The target was bacterial adenylate kinase.

Target sequence: MRVIFLGPPGAGKGTQARRAAARWGVPWIATGDMLRGAVAAGSPLGRRAKAFVERGELVPDEVVIDLVAERLDRDDARKGFLLDGFPRTLAQAEALERLLAERGVALDRVLDFEVGEEELVRRLAGRRICGRCGACYHVHSSPPQAEGRCDRCEGALVQREDDRPDTVRRRLQVYRAATRPLVEHYRVQGLLEMVPGEGTVEEVFQAVLAAAEGGR

Starting minibinder sequence: QPLRFSDLSPREQRLLRNLFRMLKVNFGDEFFEEFPDDTHSDSDYDQFIDWLIEEFGRDELLDFLRQ

Here is the predicted structure of the unmutated complex.
Amino acid sequence: MRVIFLGPPGAGKGTQARRAAARWGVPWIATGDMLRGAVAAGSPLGRRAKAFVERGELVPDEVVIDLVAERLDRDDARKGFLLDGFPRTLAQAEALERLLAERGVALDRVLDFEVGEEELVRRLAGRRICGRCGACYHVHSSPPQAEGRCDRCEGALVQREDDRPDTVRRRLQVYRAATRPLVEHYRVQGLLEMVPGEGTVEEVFQAVLAAAEGGR
Amino acid sequence: QPLRFSDLSPREQRLLRNLFRMLKVNFGDEFFEEFPDDTHSDSDYDQFIDWLIEEFGRDELLDFLRQ
């Protein structure tokens, strides 16, 4: 299985990616793997990427895709992978396709997590953060013992301005506009499958399996 | 003995901010989706440090910052 997960913030992709990667016997390739490649002392490519970070420059797409290529060439990724959070742009998607074609392989599916706007607002707007120590809480899923107070340092808990409902809606609009070309690119290729991301973790996992494994 | 952003040198702080921006811009990890796009506090970077230690390891992070 060679699969990409797409979805807006709060869609629960990481939870599902862990389970799906284990089910398919493939590596879950996310930010941690790219970070490891960027800081590897013995890799000329990792040193090049680090140089951009040190200068405060954005890493060019070509360097990012080369980091992905180096990771995909490892033995554990030869028979498949799950990419989470990459690609993020159409340019990155087109470069990934060339990379895979050069290796004689192709993507099997691109799963796009669909969650209603009100549900995403609820998930993101429920976050609370200690203004003193940075500890994270959620009013429903991981509440503090005392309302409005940090369990670790008793500092006041605050809602970030980015987590207010109106701000969350604007962030979702920006996300959707930015990713539309990417989603359309995969839809035209017949690779895109929508995953209903609302429900229990198990219900969503069954939808992931149906979208990735089913229809044949 | 938590590693805290305010205890880092100005160079180390700059490097960490640059790394955060690079990862957030280029990758859609669920961790980064919880953060503001353009404003980050010391406590935001403390959370990022804790995440990096979990993903990468404390010694590797210190090596990155100190090189």
């Amino acid at each position: 299985m060679r699969v990409i997960f797409l979805g807006p913030p709060g869609a629960g992709k990481g939870t599902q990616a862990r389970r799906a990667a284990a089910r398919w016997g493939v590596p879950w390739i996310a930010t941690g793997d790219m970070l490891r490649g960027a800081v590897a002392a013995g890799s000329p490519l990792g040193r090049r990427a680090k140089a951009f970070v040190e200068r405060g420059e954005l890493v060019p797409d070509e360097v990012v895709i080369d980091l992905v290529a180096e990771r995909l060439d490892r033995d554990d990724a030869r028979k498949g992978f799950l990419l989470d959070g990459f690609p993020r742009t159409l340019a990155q998607a087109e470069a990934l396709e060339r990379l895979l074609a050069e290796r004689g392989v192709a993507l099997d599916r691109v799963l796009d997590f669909e969650v209603g706007e009100e549900e995403l607002v609820r998930r993101l707007a429920g976050r609370r953060i200690c203004g003193r120590c940075g500890a994270c809480y959620h009013v429903h899923s991981s509440p503090p013992q005392a309302e409005g107070r940090c369990d670790r340092c008793e500092g006041a808990l605050v809602q970030r301005e980015d987590d207010r409902p109106d701000t969350v809606r604007r962030r979702l609009q920006v996300y959707r506009a930015a990713t539309r070309p990417l989603v359309e690119h995969y839809r035209v290729q017949g690779l895109l499958e929508m995953v209903p991301g609302e429900g229990t973790v198990e219900e969503v996992f069954q939808a992931v399996l149906a979208a990735a494994e089913g229809g044949r | 003995q938590p590693l805290r952003f305010s205890d880092l040198s100005p160079r180390e702080q700059r490097l960490l901010r640059n790394l955060f921006r690079m990862l957030k811009v280029n990758f859609g990890d669920e961790f980064f989706e919880e953060f503001p796009d353009d404003t980050h506090s010391d406590s935001d970077y403390d959370q990022f440090i804790d995440w990096l230690i979990e993903e990468f390891g404390r010694d590797e992070l210190l090596d990155f910052l100190r090189q």

Every structure and binding outcome below was predicted by computation, and none was measured.

The first variant put Asp29Asn into the binder. Predicted affinity for the target: maintained. Asp29, in the loop after helix 1, had rested against target Thr31 and hydrogen-bonded to it, whereas the uncharged asparagine only grazed it. Elsewhere, binder Leu19 reached target Val53, and hydrogen bonds formed from binder Asn26 to the backbone of target Val59 and from the backbone of binder Gly28 to Thr31. These gains may have offset the loss. The starting sequence remained the best design so far.

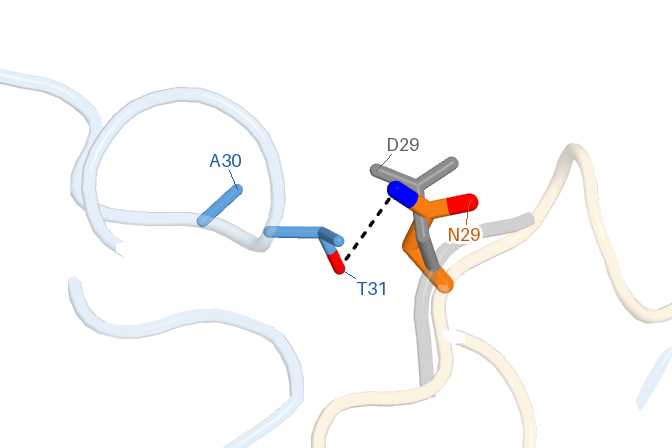
Asp29Asn beside target Ala30 and Thr31, with the old side chain in gray, the new one in orange and the target's residues in blue. Only one of the repeated predictions is pictured each time, with dashes for its possible hydrogen bonds; the discussion ignores those that don't recur across predictions.

When Gly28Ser was introduced into the starting design, modelled binding held steady. This loop position kept its backbone-to-backbone hydrogen bond with target Gly85, and the serine added packing against Gly85 and target Arg88. There seemed to be room for a small side chain but little to gain from one, and the mutation was not kept.

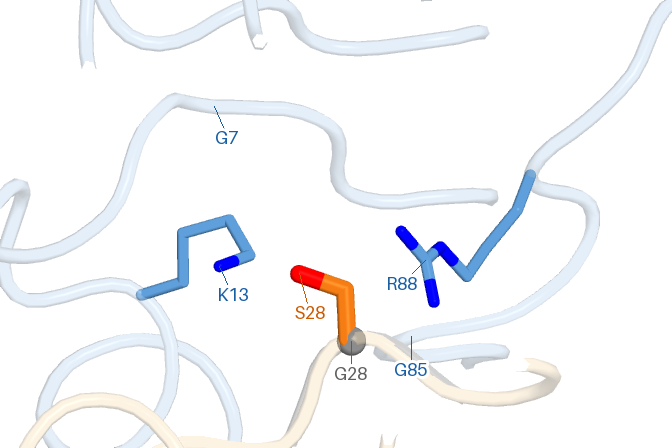
Gly28Ser with target Gly7, Lys13, Gly85 and Arg88.

The Glu34Asp mutant was expected to bind about as well as the starting design. In helix 2, Glu34 had engaged target Arg127 through packing, a salt bridge and a hydrogen bond from its own backbone. Aspartate offered the same charge with a shorter reach, but the variant could not be placed reliably on the target, so the fate of the salt bridge was unknown. Glutamate stayed.

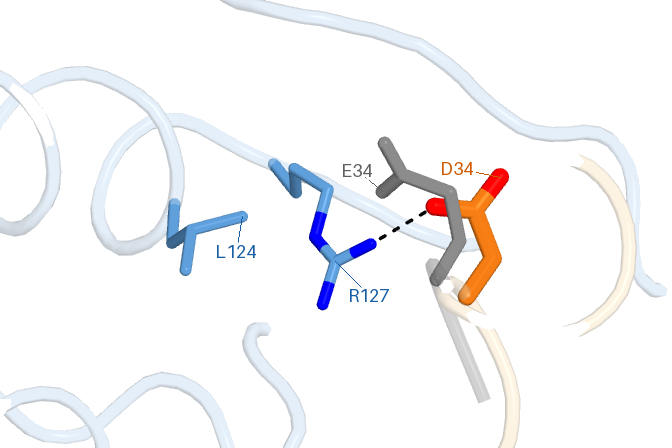
Glu34Asp near target Leu124 and Arg127.

Leu15Lys and Asp29Glu were made together, and predicted affinity worsened. Leu15, in helix 1, had lain against target Val53 and Glu54, while Asp29 had bonded to target Thr31. No dependable model showed the new contacts. Lysine may have suited the nonpolar valine poorly, or the longer glutamate may have crowded the loop, but their effects could not be separated. Both were dropped.

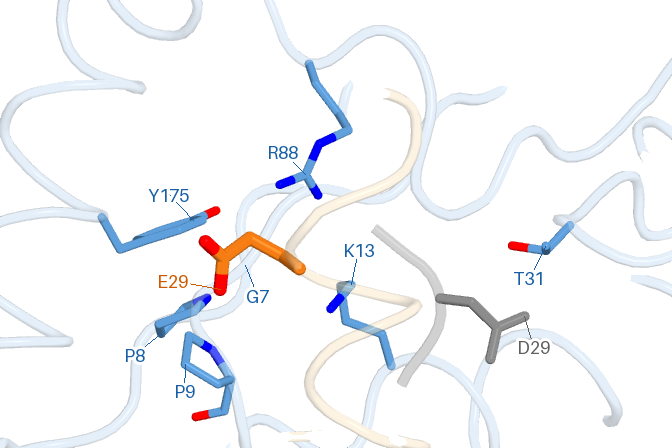
Asp29Glu, laid onto the earlier design's pose, among target residues including Pro9, Lys13, Thr31 and Arg88.

When Asp44Trp and Gln47His were introduced into helix 3, computed binding declined. Asp44 had formed a salt bridge with target Arg160, and Gln47 had touched target Cys136. The variant's placement was uncertain, though a neutral tryptophan could not have preserved the charge pair. That loss was a plausible cause, as were the added bulk and the histidine, and the starting design was retained.

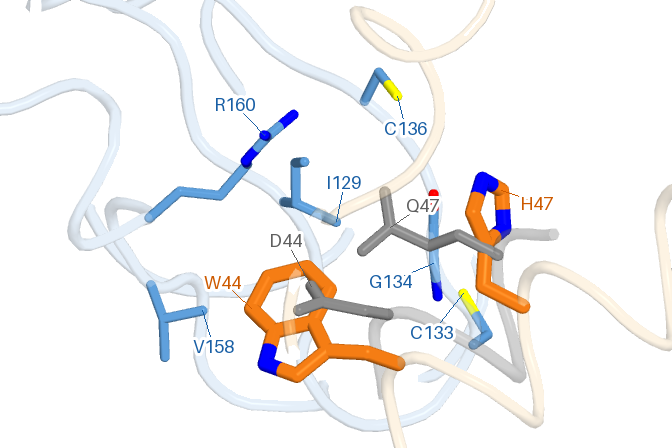
Asp44Trp and Gln47His with target residues including Ile129, Cys136 and Arg160.

The Asp29Gly mutant was predicted to bind far more strongly than the starting design, and it became the best design so far. Glycine gave up the aspartate's hydrogen bond to target Thr31 and scarcely contacted that residue. The backbone of binder Gly28 switched its hydrogen bond from target Gly85 to Thr31, binder Asn26 bonded to the backbone of target Val59, and binder Leu19 met target Val53. The backbone of binder Glu33 lost a bond to target Arg171.

Asparagine at position 29 had also removed the charge and gained those same contacts without benefit, so neither change readily explained the result. More likely, the loop profited from having no side chain to accommodate, or from glycine's access to backbone angles that strain other residues.

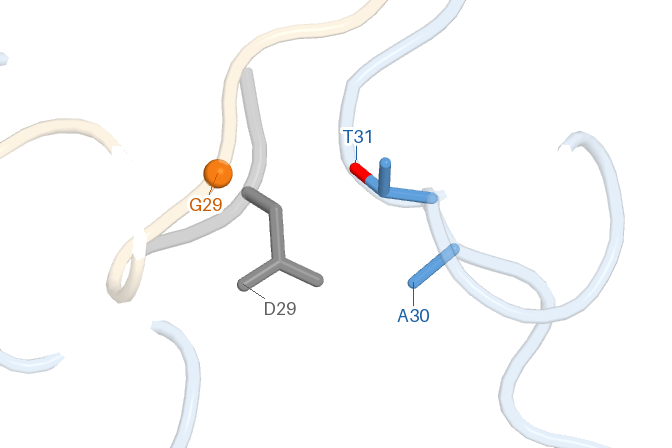
Asp29Gly beside target Ala30 and Thr31.

Leu23Ile and Glu30Val were then added to the Gly29 design. Predicted affinity for the target: much worse. In helix 1, isoleucine touched target Thr31 and Leu35, as leucine had. In helix 2, valine lay against target Lys13 and Gly14 but could not replace the glutamate's hydrogen bond to the Gly14 backbone. Binder Trp51 gained contact with target Gly32, while the backbone of binder Phe27 lost its bond to target Arg88. The missing bonds may have mattered, as may placing two beta-branched residues, which generally favor helices less, at helical positions. Neither mutation was kept.

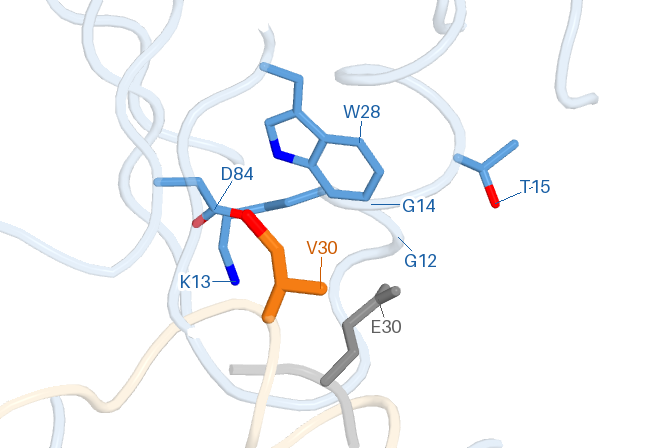
Glu30Val with target residues including Lys13, Gly14 and Thr15.

When Leu23Lys and Ser43Tyr were introduced into the best design so far, modelled binding fell sharply. Leu23 had sat against target Thr31 and Leu35, and Ser43, in helix 3, had hydrogen-bonded to the backbone of target Gly134. With no trustworthy structure for the variant, the reasons were conjectural: lysine may have buried a charge against a largely nonpolar surface, and tyrosine may have been too large for the serine's place. The pair was discarded.

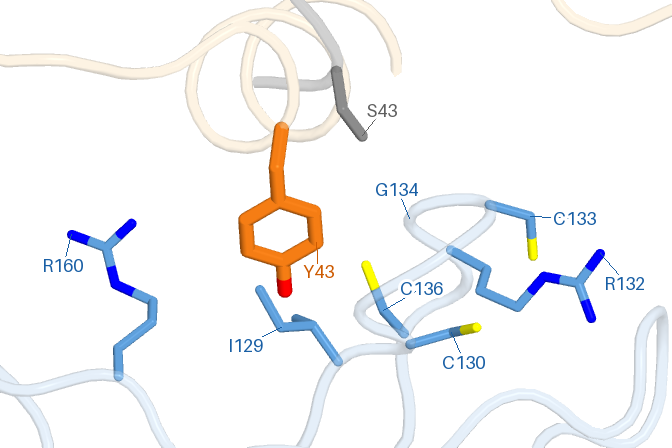
Ser43Tyr with target residues including Cys133, Gly134 and Cys136.

The Glu34Gln mutant was expected to bind much as the best design so far did. In that design, Glu34 made a salt bridge with target Arg127 and used its backbone to hydrogen-bond to target Arg160. The neutral glutamine kept only the backbone bond. The salt bridge therefore seemed to contribute little, as often happens when water competes well for both charges. The mutation was not carried forward.

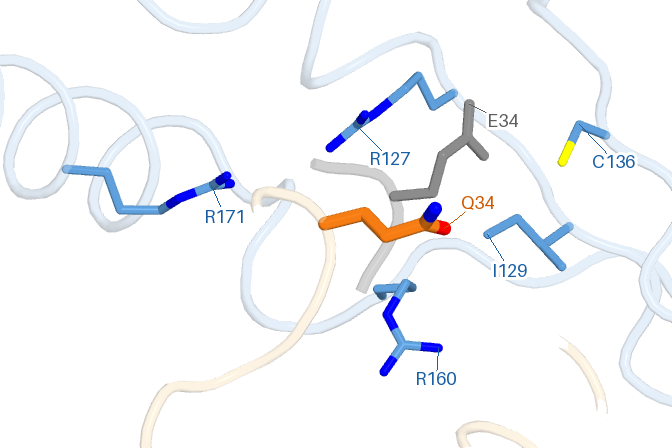
Glu34Gln with target residues including Arg127, Arg160 and Arg171.

Next came Arg21Phe, in helix 1. Computed affinity for the target: worsened. Both side chains leaned on target Leu58, but only arginine could also donate a hydrogen bond to the backbone of target Gly56. Farther away, the backbone of binder Glu33 lost a bond to target Arg127. Arginine was retained, its nonpolar stem and polar tip apparently doing two jobs where the ring did one.

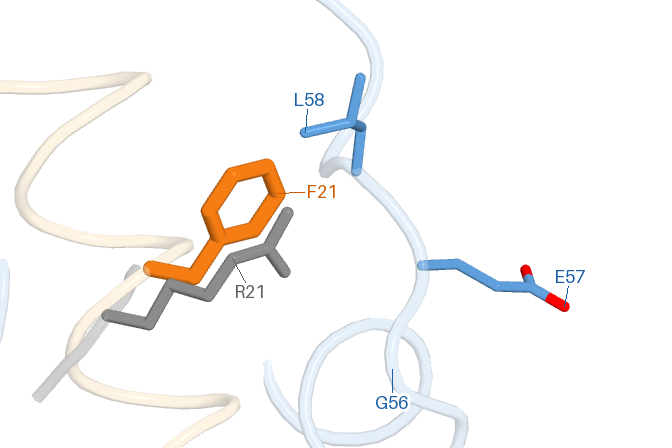
Arg21Phe beside target Gly56, Glu57 and Leu58.

When Phe56Ile was introduced into helix 3, predicted binding improved. Isoleucine met the same target residues as phenylalanine, namely Leu35, Arg36 and Val39, and neighboring binder Glu55 gained contact with Leu35. Since the partners at position 56 were unchanged, the gain may have come from shape, with a smaller aliphatic side chain seating more comfortably on this target helix. The variant, carrying Gly29 and Ile56, became the best design so far.

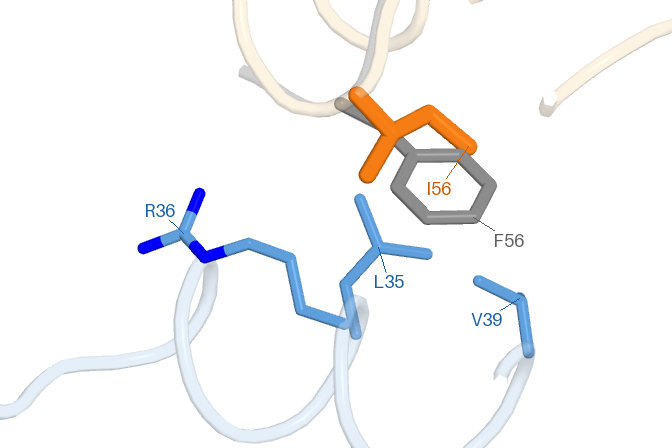
Phe56Ile with target Leu35, Arg36 and Val39.

The Val25Leu mutant was expected to bind less tightly than that design. Either residue at this helix 1 position rested on target Leu58, so the contacts did not explain the decline. The longer leucine may have fitted the space less well, and valine stayed.

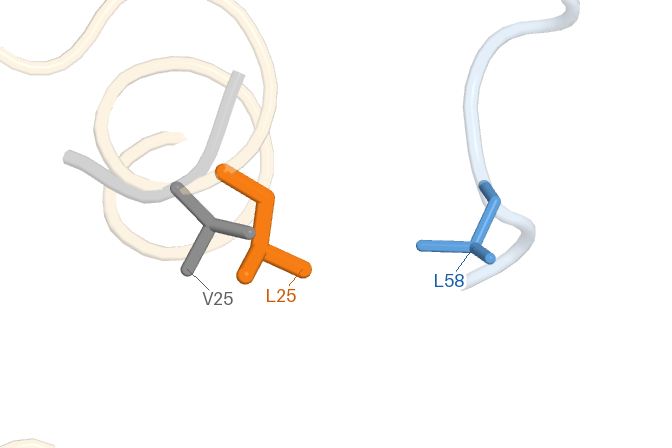
Val25Leu beside target Leu58.

Phe27Asp was paired with Glu30Thr, and predicted affinity worsened greatly. Phe27, at the end of helix 1, had nestled among target Thr31, Met34 and Val64, with its backbone bonded to target Arg88. Glu30, by this stage, only brushed target Gly14 and Arg18. Putting a short, charged side chain into that mostly hydrophobic site seemed the likelier cause, but the variant gave no reliable binding arrangement and neither mutation was tried alone. Both were set aside.

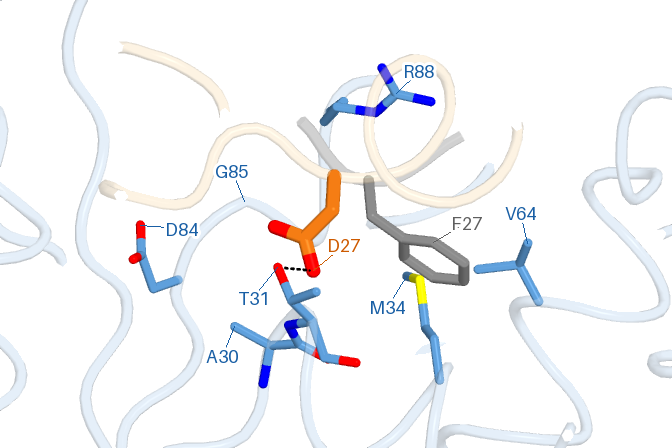
Phe27Asp among target residues including Thr31, Met34, Val64 and Arg88.

When Asp37Gly was introduced into the loop after helix 2, modelled binding declined. Asp37 had sat close to another negative charge, target Asp162, and glycine removed that pairing while hydrogen-bonding to Asp162 through its backbone. Binder Phe27 also gained contact with target Phe86. However, hydrogen bonds disappeared from binder Asn26 to target Val59, from the Phe27 backbone to target Arg88, and from binder Glu33 to target Gly10. A looser loop may have unsettled distant parts of the interface enough to outweigh the local relief. Aspartate was kept.

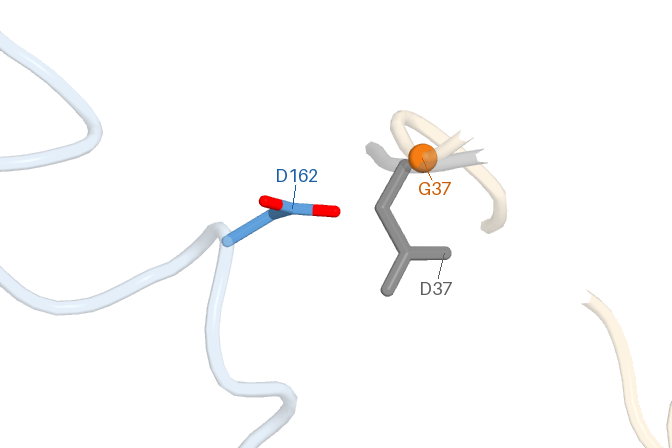
Asp37Gly beside target Asp162.

The mutant combining Leu52Ala and Gln67Asn was predicted to bind more tightly than the best design so far, and it took that design's place. In helix 3, alanine surrendered most of the leucine's contact with target Leu35. At the binder's C terminus, Asn67 hydrogen-bonded through its backbone to target Lys50, which glutamine had hardly reached. Binder Trp51 gained contact with target Thr31, binder Glu55 shifted from Leu35 to target Gly32, and binder Glu33 lost its bond to the backbone of target Gly10. Alanine may have let helix 3 settle differently, or the terminal bond may have helped, but the gain could be credited only to the pair.

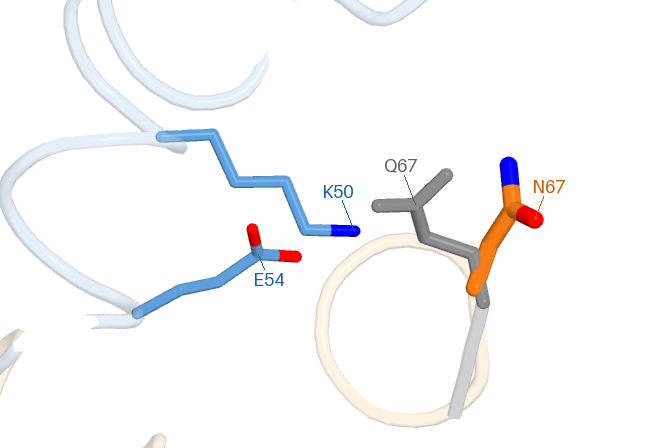
Gln67Asn near target Lys50 and Glu54.

The best design overall carried Asp29Gly, Leu52Ala, Phe56Ile and Gln67Asn. Its interface was modelled with confidence, and its predicted binding was far better than that of the starting design.

Final sequence: QPLRFSDLSPREQRLLRNLFRMLKVNFGGEFFEEFPDDTHSDSDYDQFIDWAIEEIGRDELLDFLRN

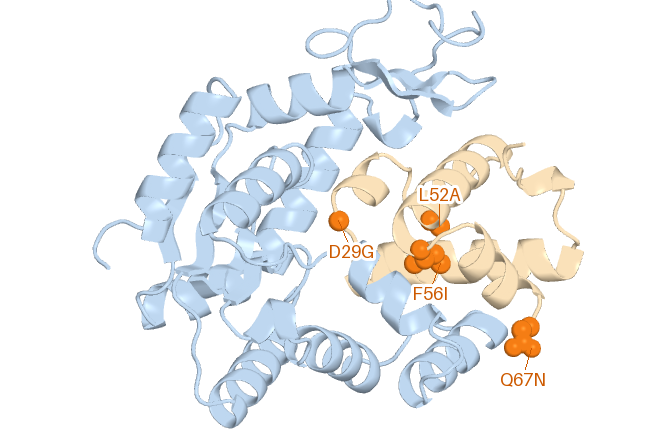
The whole final complex, with the target in pale blue, the binder in pale orange and the side chains that differ from the start as orange spheres.

Taken together, the predictions favored a largely hydrophobic face on binder helix 1, with Leu15, Leu19, Met22, Leu23, Val25 and Phe27 covering target Thr31, Met34, Leu35, Val53, Leu58, Val59 and Val64. Alongside them, the polar side chains of binder Asn18, Arg21 and Asn26 bonded to the target's backbone. In helix 3, binder Trp51, Glu55 and Ile56 covered the target helix from Thr31 to Val39, while Ser43 and Asp44 supplied a hydrogen bond to target Gly134 and a salt bridge to target Arg160. Binder Glu33 paired with target Lys13, and binder Phe64 lay against target Val39 and Lys50. Several of these positions were never varied, so their roles rested on the modelled contacts alone.

The clearest predicted preferences in the binder were for glycine at 29 and isoleucine over phenylalanine at 56, with alanine at 52 and asparagine at 67 favored as a pair. Positions 28 and 34 tolerated the modest changes tried. The predictions argued against losing the hydrogen-bond donor at 21, lengthening the side chain at 25 or putting glycine at 37. Less certainly, because those mutations came in pairs, they also argued against charges at 15, 23 and 27 and large aromatic rings at 43 and 44.